Designing an antibody Fv against a DUF551 domain-containing protein

The starting design is an antibody Fv that meets its target, a DUF551 domain-containing protein from Alphaproteobacteria, mainly through the heavy-chain loop CDR-H3, with support from CDR-H1 and the light chain around CDR-L2.

Target sequence: MDRYPIATAPKDGLAIIVSHPDVGAFVMCWNPTATNHLFAPGQTGMWEAPDRSMTWKEGEDGPTEWSHLPA

Starting design: VH: QVQLVQSGAEVKKPGSSVKVSCKASGYTFSSSPISWVRQAPGQGLEWMGRIDPGDGTTNYAQKFQGRVTITADKSTSTAYMELSSLRSEDTAVYYCARELEIFDRWGLLLYWGQGTTVTVSS VL: QSVLTQPPSASGTPGQRVTISCSGSSSNIGGNGVNWYQQLPGTAPKLLIYDNRFRLRGVPDRFSGSKSGTSASLAISGLQSEDEADYYCAAVDDSLDTVVFGGGIKLTVL

In silico complex, binder last:
């Protein structure tokens, strides 16, 4: 499975695998209206699980790579 | 790579203080809190408190309130834990741990220092 | 005395499935995610499971976590000798505004 830098990830709502080498990998999509008042106040747009159970902000502890979902 | 390197072992007398250092590298020091956790010989883990190095905000477990002071020096990327009025039951390994504030959660201790043994003996 | 309750020990034989429990309250496990740490002798704790069920990268999939109400479980299937360690549950407690740990459980592989 090819891995790509997170900066090239599609932010159009496509479900992809996003990952960080110390945390792991998750299926997420970009939600341009997602917010996290406690941990990213004033920011809009985050990676969000398809069931909306969690968000993952961009930045140092955010995902660093992405890949396509397996066929 | 994120790394937390702690100061060396200490032997202290009752009634004195100890100050343990935790030097951080591999990330932006002010970006996430540092927690301190101790473990007495043969005992479990005990959370002592945390500091947000960005604004200096601290949060202490009630058991240590009044005896613990946690500080951070952004210029050296180093956190410190000072415990005063030491007693023999304060003999323990003291760990620093960097929190990872993701997934709408706090208190996730992903990166740990190697531990600092503090022995309090008369 | 720990805020979260764990039995002091558990044991199993290689290849078995063991379940490690953790009991809390509505102020901690009931409202917050449970994290699980493994501690091998002479080493710092290592995060295995976070937010009830998610394995950290590199953690074998024979480790799994779950939560029901105010209780949490860590299951280890296909038990191996290297799984012999101390295991701690942890959560944020909203009323104390702290992280709380279980007392730890020593897992012995017979």
């Amino acid at each position: 499975m090819d891995r790509y830098p997170i900066a090239t990830a599609p932010k159009d709502g496509l479900a992809i695998i996003v990952s960080h080498p110390d945390v792991g990998a998750f299926v997420m999509c970009w939600n341009p209206t997602a917010t996290n008042h406690l941990f990213a106040p004033g920011q809009t747009g985050m990676w969000e699980a398809p069931d909306r159970s969690m968000t993952w902000k961009e930045g140092e502890d955010g995902p660093t790579e992405w890949s396509h979902l397996p066929a | 790579q994120v790394q937390l390197v702690q100061s060396g072992a200490e032997v202290k007398k009752p009634g004195s203080s100890v100050k343990v250092s935790c030097k951080a590298s591999g990330y932006t020091f002010s970006s996430s809190p540092i927690s301190w956790v101790r473990q007495a010989p043969g005992q479990g883990l005990e959370w002592m408190g945390r500091i947000d190095p960005g604004d200096g905000t601290t949060n202490y477990a009630q058991k240590f309130q009044g005896r613990v002071t946690i500080t951070a020096d952004k210029s050296t990327s180093t956190a410190y834990m000072e415990l005063s009025s030491l007693r023999s039951e304060d003999t323990a390994v003291y760990y620093c741990a960097r929190e990872l504030e993701i997934f709408d959660r706090w208190g996730l201790l992903l990166y740990w220092g190697q531990g600092t043994t503090v022995t309090v003996s008369s | 005395q720990s805020v979260l309750t764990q039995p002091p020990s558990a044991s199993g034989t290689p290849g078995q499935r063991v379940t490690i429990s953790c009991s809390g309250s509505s102020s901690n496990i009931g409202g917050n995610g449970v994290n699980w740490y493994q501690q091998l002798p002479g080493t710092a704790p290592k995060l295995l499971i976070y937010d009830n069920r998610f394995r950290l990268r590199g953690v074998p999939d024979r480790f799994s976590g779950s939560k029901s109400g105010t209780s949490a479980s860590l299951a280890i299937s296909g038990l191996q000798s290297e799984d012999e360690a101390d295991y701690y549950c942890a959560a944020v407690d909203d009323s104390l505004d702290t992280v709380v740990f279980g007392g730890g459980i020593k897992l012995t592989v017979l």

Residues are numbered sequentially along each chain. Heavy-chain Ile102 and Phe103 lie against a hydrophobic patch formed by target Val23, Phe26, Met54 and Trp56, part of which also meets light-chain Tyr50 and Phe54. Heavy-chain Thr28, Arg98 and Tyr111 engage the target's acidic Glu60, Asp61 and Asp22, respectively. All structures and changes in binding described here are computed, and none has been checked by experiment.

1. Heavy-chain Leu100, in CDR-H3, rests against target Asp61. Is Leu100Tyr a predicted gain, a loss or a wash? It is a gain, and this variant becomes the parent, the design on which further mutations are made. Tyr100 reaches target His20 and Val23 as well as Asp61, whose backbone it hydrogen-bonds. Heavy-chain Glu101 and light-chain Tyr50 also gain hydrogen bonds to the target. The larger ring probably fills space that leucine leaves open.

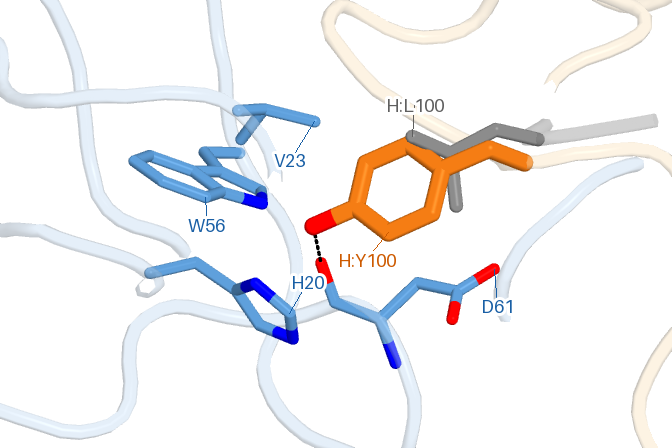
Heavy-chain Leu100Tyr, with the old side chain in gray, the new one in orange, and target His20, Val23, Trp56 and Asp61 in blue. Here and below, any dashes link polar atoms that lie close in one sampled model; some don't hold up in repeat predictions, and the text doesn't count them.

2. Light-chain Arg57, in CDR-L2, lies against target Pro21 and hydrogen-bonds to its backbone. Is the Arg57Tyr variant predicted to bind more strongly? No, it appears to bind more weakly, and the parent stays. Tyr57 makes a backbone-to-backbone hydrogen bond with target Val23 but loses Pro21, which a long, flexible arginine seems better able to reach.

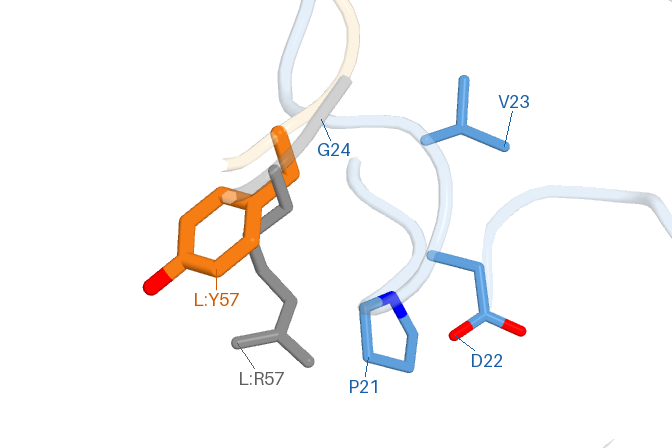
Light-chain Arg57Tyr beside target Pro21, Asp22, Val23 and Gly24.

3. Heavy-chain Asp104, in CDR-H3, hydrogen-bonds to target Asn36 and Thr55. Does predicted binding survive Asp104Asn intact? No, it weakens, so aspartate is kept. Asparagine makes the same contacts, which leaves the result without a local explanation. Elsewhere, light-chain Arg57 gains a backbone hydrogen bond, while heavy-chain Ser31 and light-chain Leu56 lose their packing against the target.

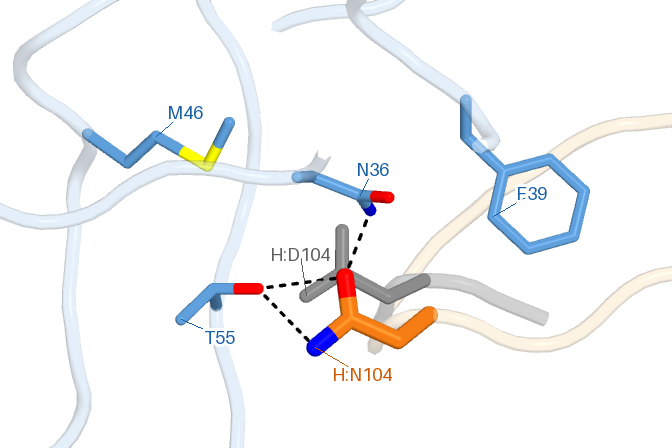
Heavy-chain Asp104Asn with target Asn36, Phe39, Met46 and Thr55.

4. Heavy-chain Leu110, in CDR-H3, only grazes target Asp22 and Val23. True or false: Leu110Phe would boost predicted affinity? False; it goes down, and the parent is unchanged. Phe110 sits more fully against both residues, but heavy-chain Glu101 loses its salt bridge to target Lys57 and its backbone hydrogen bond to target Asp61. The added bulk may shift the loop at a net cost.

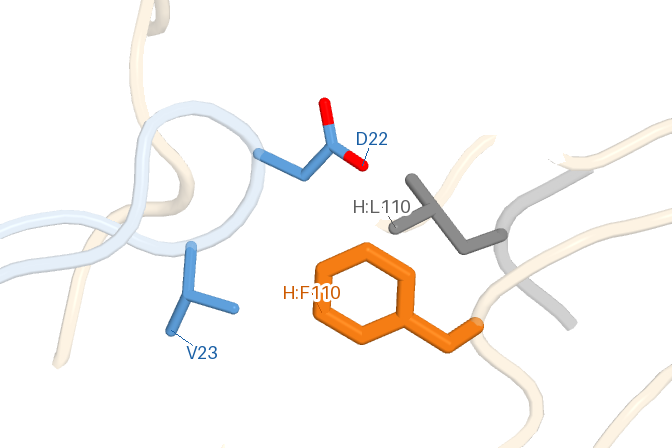
Heavy-chain Leu110Phe next to target Asp22 and Val23.

5. Heavy-chain Ile102, in CDR-H3, nestles against target Trp56. Is Ile102Val neutral as far as predicted binding goes? No, it is highly detrimental and is dropped. The variant cannot be placed reliably on the target, so its contacts are unknown. Valine is only one carbon smaller, which suggests that this hydrophobic site needs to be filled closely.

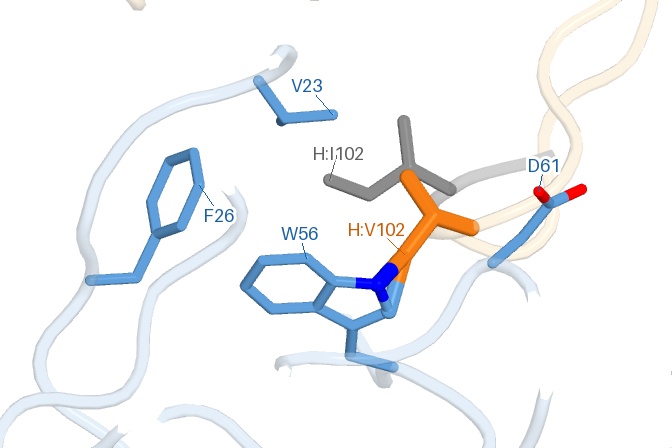
Heavy-chain Ile102Val among target Val23, Phe26, Trp56 and Asp61.

6. Heavy-chain Ile102Trp puts a much larger side chain in place of the same isoleucine against target Trp56. Is the binder expected to become less sticky? Yes, far less sticky, and isoleucine stays. Again the modelled complex is too uncertain to interpret. With both a smaller and a larger residue faring badly, fit probably matters more here than hydrophobicity alone.

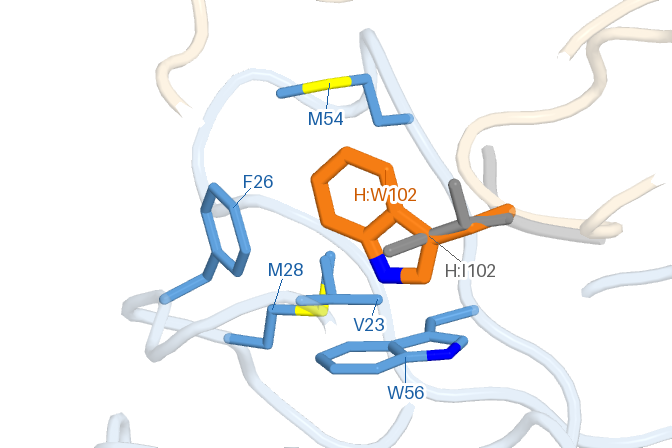
Heavy-chain Ile102Trp among target Val23, Phe26, Met28, Met54 and Trp56.

7. Heavy-chain Tyr111, at the end of CDR-H3, leans on target Asp22 and hydrogen-bonds to it. In the prediction, is Tyr111Asn a gain, a loss or a wash? It is a large loss and is not carried forward. No dependable bound arrangement emerges. Asparagine can form hydrogen bonds, but it may be too short to replace this one, and it has no ring for packing.

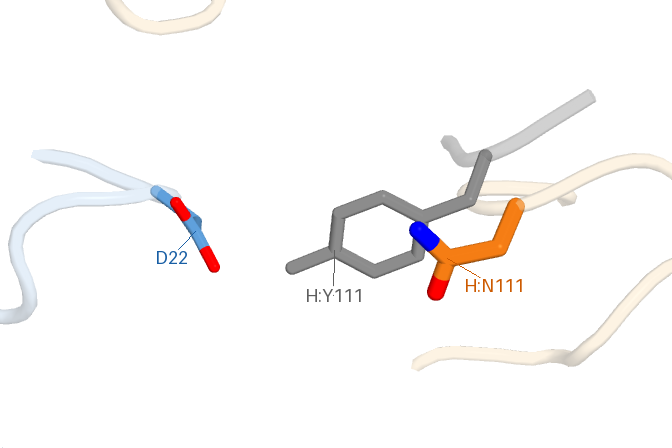
Heavy-chain Tyr111Asn beside target Asp22.

8. Heavy-chain Arg105, in CDR-H3, makes only glancing contact with target Phe39. Is the Arg105Trp variant predicted to bind more strongly? No, it appears to bind more weakly, and the parent stands. Its position on the target is uncertain, and arginine's slight contact does not explain the loss.

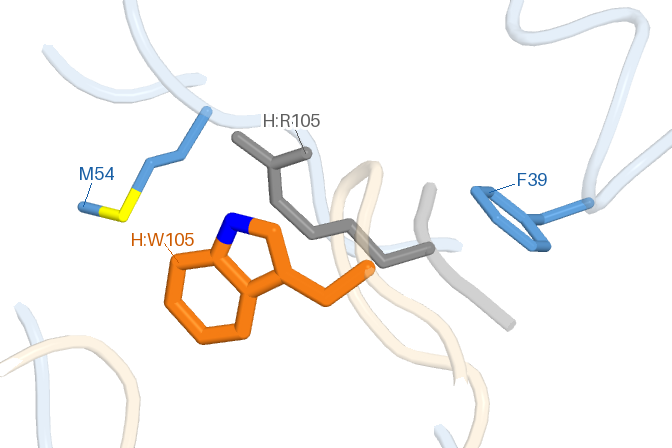
Heavy-chain Arg105Trp with target Phe39 and Met54.

9. Heavy-chain Ser32, in CDR-H1, just brushes target Asp61. Does modelled binding survive Ser32His intact? Yes, and it improves greatly, so the new parent carries heavy-chain Ser32His + Leu100Tyr. His32 hydrogen-bonds to target Glu60 and Asp61 and presses against the latter, while heavy-chain Phe103 gains a backbone hydrogen bond to target Asn36. Histidine probably brings hydrogen-bond donors to an acidic pair that serine is too short to engage.

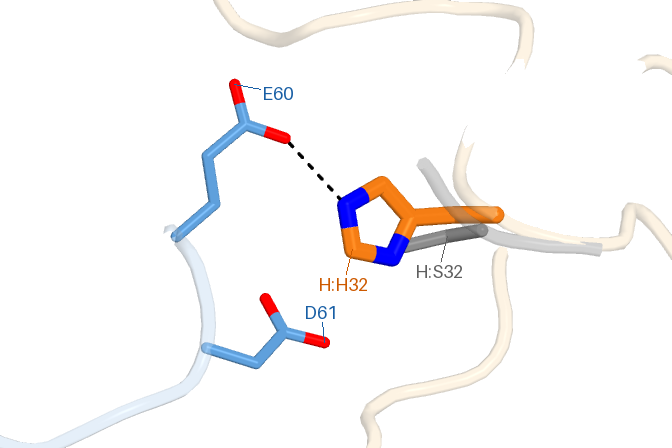
Heavy-chain Ser32His next to target Glu60 and Asp61.

10. Heavy-chain Phe103, in CDR-H3, sits on target Phe26 and Met54, and its backbone hydrogen-bonds to target Asn36 and Thr55. True or false: Phe103Tyr would raise computed affinity? False; it falls, and phenylalanine is retained. Of those contacts, Tyr103 keeps only Met54, and heavy-chain Asp104 also loses its bond to target Thr55. The added hydroxyl may suit this hydrophobic patch poorly and displace the loop.

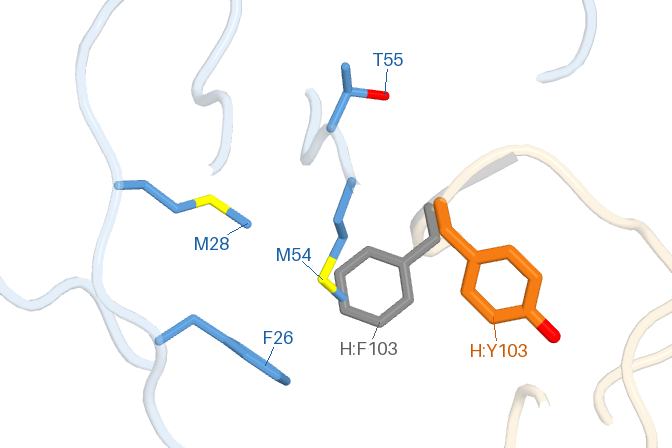
Heavy-chain Phe103Tyr with target Phe26, Met28, Met54 and Thr55.

11. Light-chain Tyr50, a framework residue, touches target Val23 and Phe26 and hydrogen-bonds to the Val23 backbone. Is Tyr50His predicted to be neutral for binding? No, it is detrimental, and the parent stays. Histidine keeps the same partners, so the cause is unclear. Its smaller, more polar ring may cover them less well, and several heavy-chain CDR-H3 contacts also rearrange.

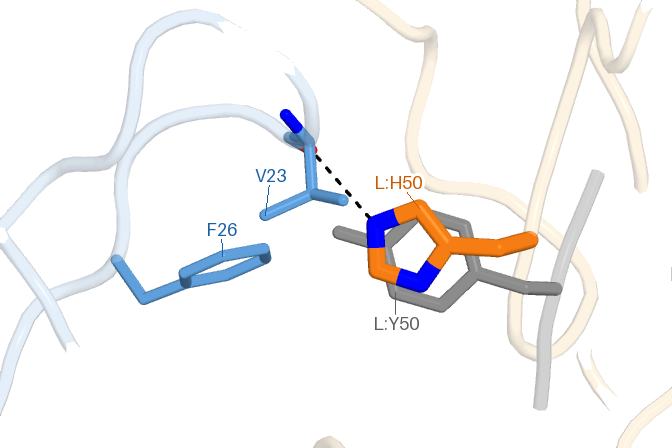
Light-chain Tyr50His beside target Val23 and Phe26.

12. Heavy-chain Thr28, in CDR-H1, hydrogen-bonds to target Glu60 through both backbone and side chain. With Thr28Asn, does the binder become less sticky? No, it is predicted to be about equally sticky, and the parent is kept. Asn28 retains only the backbone bond, suggesting that the side-chain bond adds little.

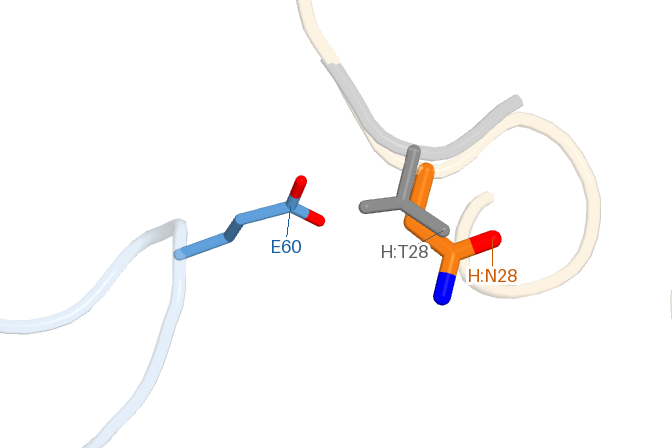
Heavy-chain Thr28Asn next to target Glu60.

13. Heavy-chain Glu101, in CDR-H3, touches target Phe39, forms a salt bridge with target Lys57, and makes a backbone hydrogen bond to target Asp61, whose like charge is close by. Is Glu101Ile a computed gain, a loss or a wash? It is a loss, so glutamate remains. Ile101 keeps the Phe39 contact and the backbone bond but gives up the salt bridge, which probably outweighs any relief from repulsion.

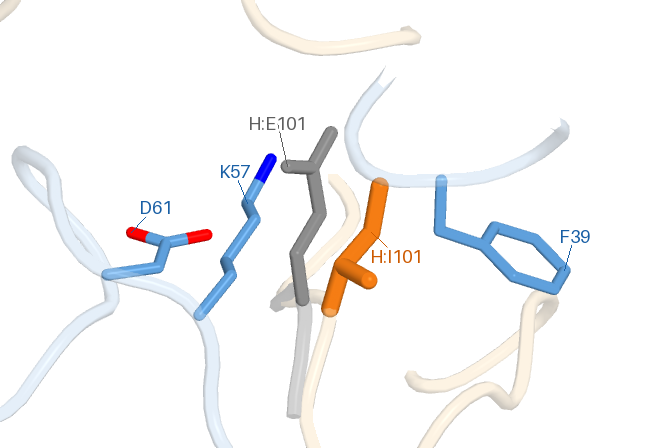
Heavy-chain Glu101Ile among target Phe39, Lys57 and Asp61.

14. Heavy-chain His32 hydrogen-bonds to target Glu60 and Asp61. Is the His32Glu variant predicted to bind more tightly? No, it appears to bind more weakly, and histidine stays. Glu32 still touches target Asp61, but it loses the hydrogen bonds and puts a negative charge beside that residue. This fits the idea that the acidic pair prefers a donor.

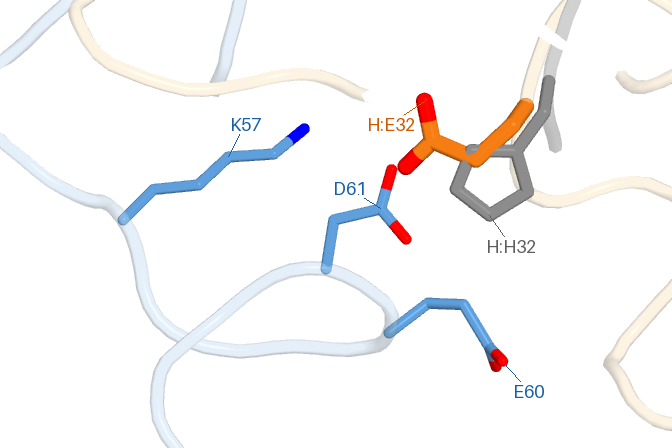
Heavy-chain His32Glu with target Lys57, Glu60 and Asp61.

15. Heavy-chain Tyr100 contacts target His20, Val23 and Asp61 and hydrogen-bonds to the Asp61 backbone. Does predicted binding survive Tyr100Leu, a return to the starting residue, intact? No, it weakens sharply, and the parent stands. Leucine loses target His20 and the hydrogen bond, and heavy-chain His32 and Glu101 no longer pack against target Asp61. The ring may help seat its neighbors as well as make its own contacts.

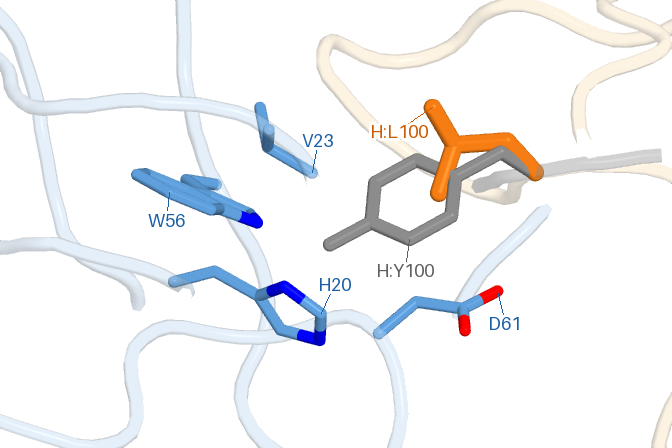
Heavy-chain Tyr100Leu among target His20, Val23, Trp56 and Asp61.

16. Heavy-chain Trp106, in CDR-H3, lies across target Leu38 and Phe39. True or false: Trp106Ala would boost predicted affinity? False; it stays about level, and the mutation is not adopted. Ala106 keeps Phe39 and loses Leu38, while heavy-chain Phe103 and Asp104 pick up packing contacts. Either the large ring contributes little or these neighbors make up for it.

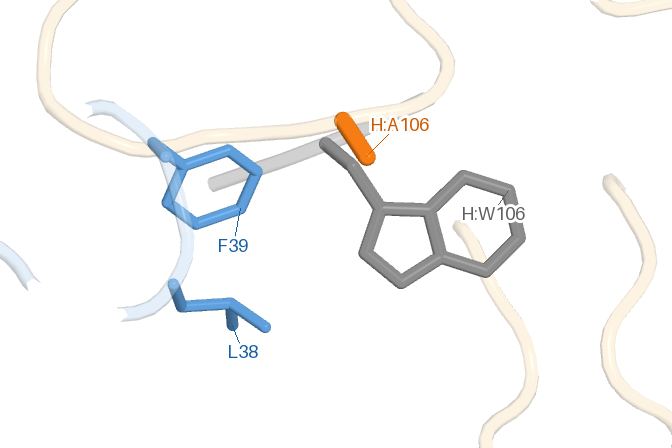
Heavy-chain Trp106Ala beside target Leu38 and Phe39.

17. Heavy-chain Tyr100 sets its ring against target His20, Val23 and Asp61, and its hydroxyl bonds to the Asp61 backbone. Is Tyr100Phe, which removes that hydroxyl, neutral for predicted binding? No, it is beneficial and is kept. Phe100 touches the same residues without the hydrogen bond. The ring thus seems to be what matters, and the hydroxyl may cost more to strip of water than its bond repays.

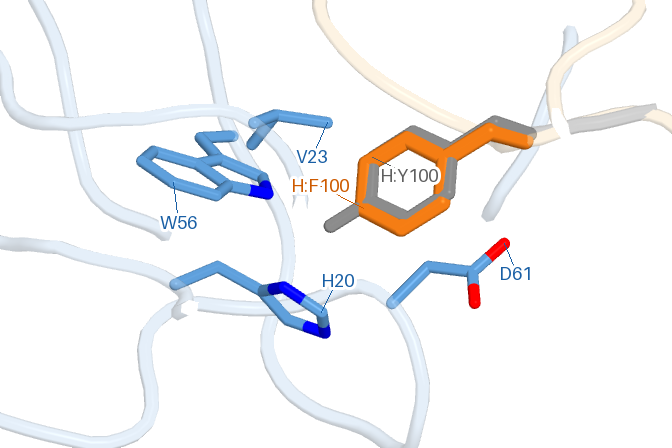
Heavy-chain Tyr100Phe among target His20, Val23, Trp56 and Asp61.

The best design overall carries heavy-chain Ser32His + Leu100Phe. It is predicted to bind far better than the starting design, and its interface is modelled with confidence.

Final design: VH: QVQLVQSGAEVKKPGSSVKVSCKASGYTFSSHPISWVRQAPGQGLEWMGRIDPGDGTTNYAQKFQGRVTITADKSTSTAYMELSSLRSEDTAVYYCAREFEIFDRWGLLLYWGQGTTVTVSS VL: QSVLTQPPSASGTPGQRVTISCSGSSSNIGGNGVNWYQQLPGTAPKLLIYDNRFRLRGVPDRFSGSKSGTSASLAISGLQSEDEADYYCAAVDDSLDTVVFGGGIKLTVL

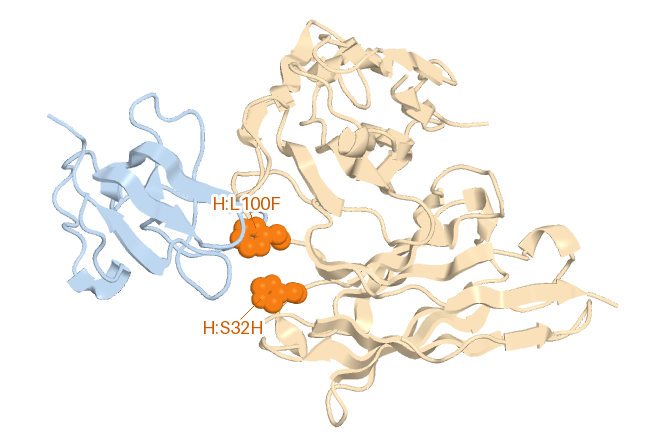
The whole final complex, with the target in pale blue, the binder in pale orange, and the side chains that differ from the start as orange spheres.

Against this target, the predictions favor a closely fitted hydrophobic center in heavy-chain CDR-H3. That means an aromatic ring at 100, preferably phenylalanine, against target His20, Val23 and Asp61; isoleucine at 102 against target Trp56; and phenylalanine at 103 against target Phe26 and Met54. Around it, they favor well-matched polar partners: heavy-chain His32 for target Glu60 and Asp61, heavy-chain Glu101 for target Lys57, and heavy-chain Tyr111 for target Asp22. Heavy-chain Asp104 and Arg105 and light-chain Tyr50 and Arg57 each do better than the one alternative tried, whereas heavy-chain positions 28 and 106 tolerate theirs.

On the heavy chain, the predictions argue most strongly against resizing Ile102 or removing the ring at 100 or 111. They also disfavor a negative charge at 32, a hydroxyl on the ring at 103, and bulky aromatics at the lightly engaged positions 105 and 110.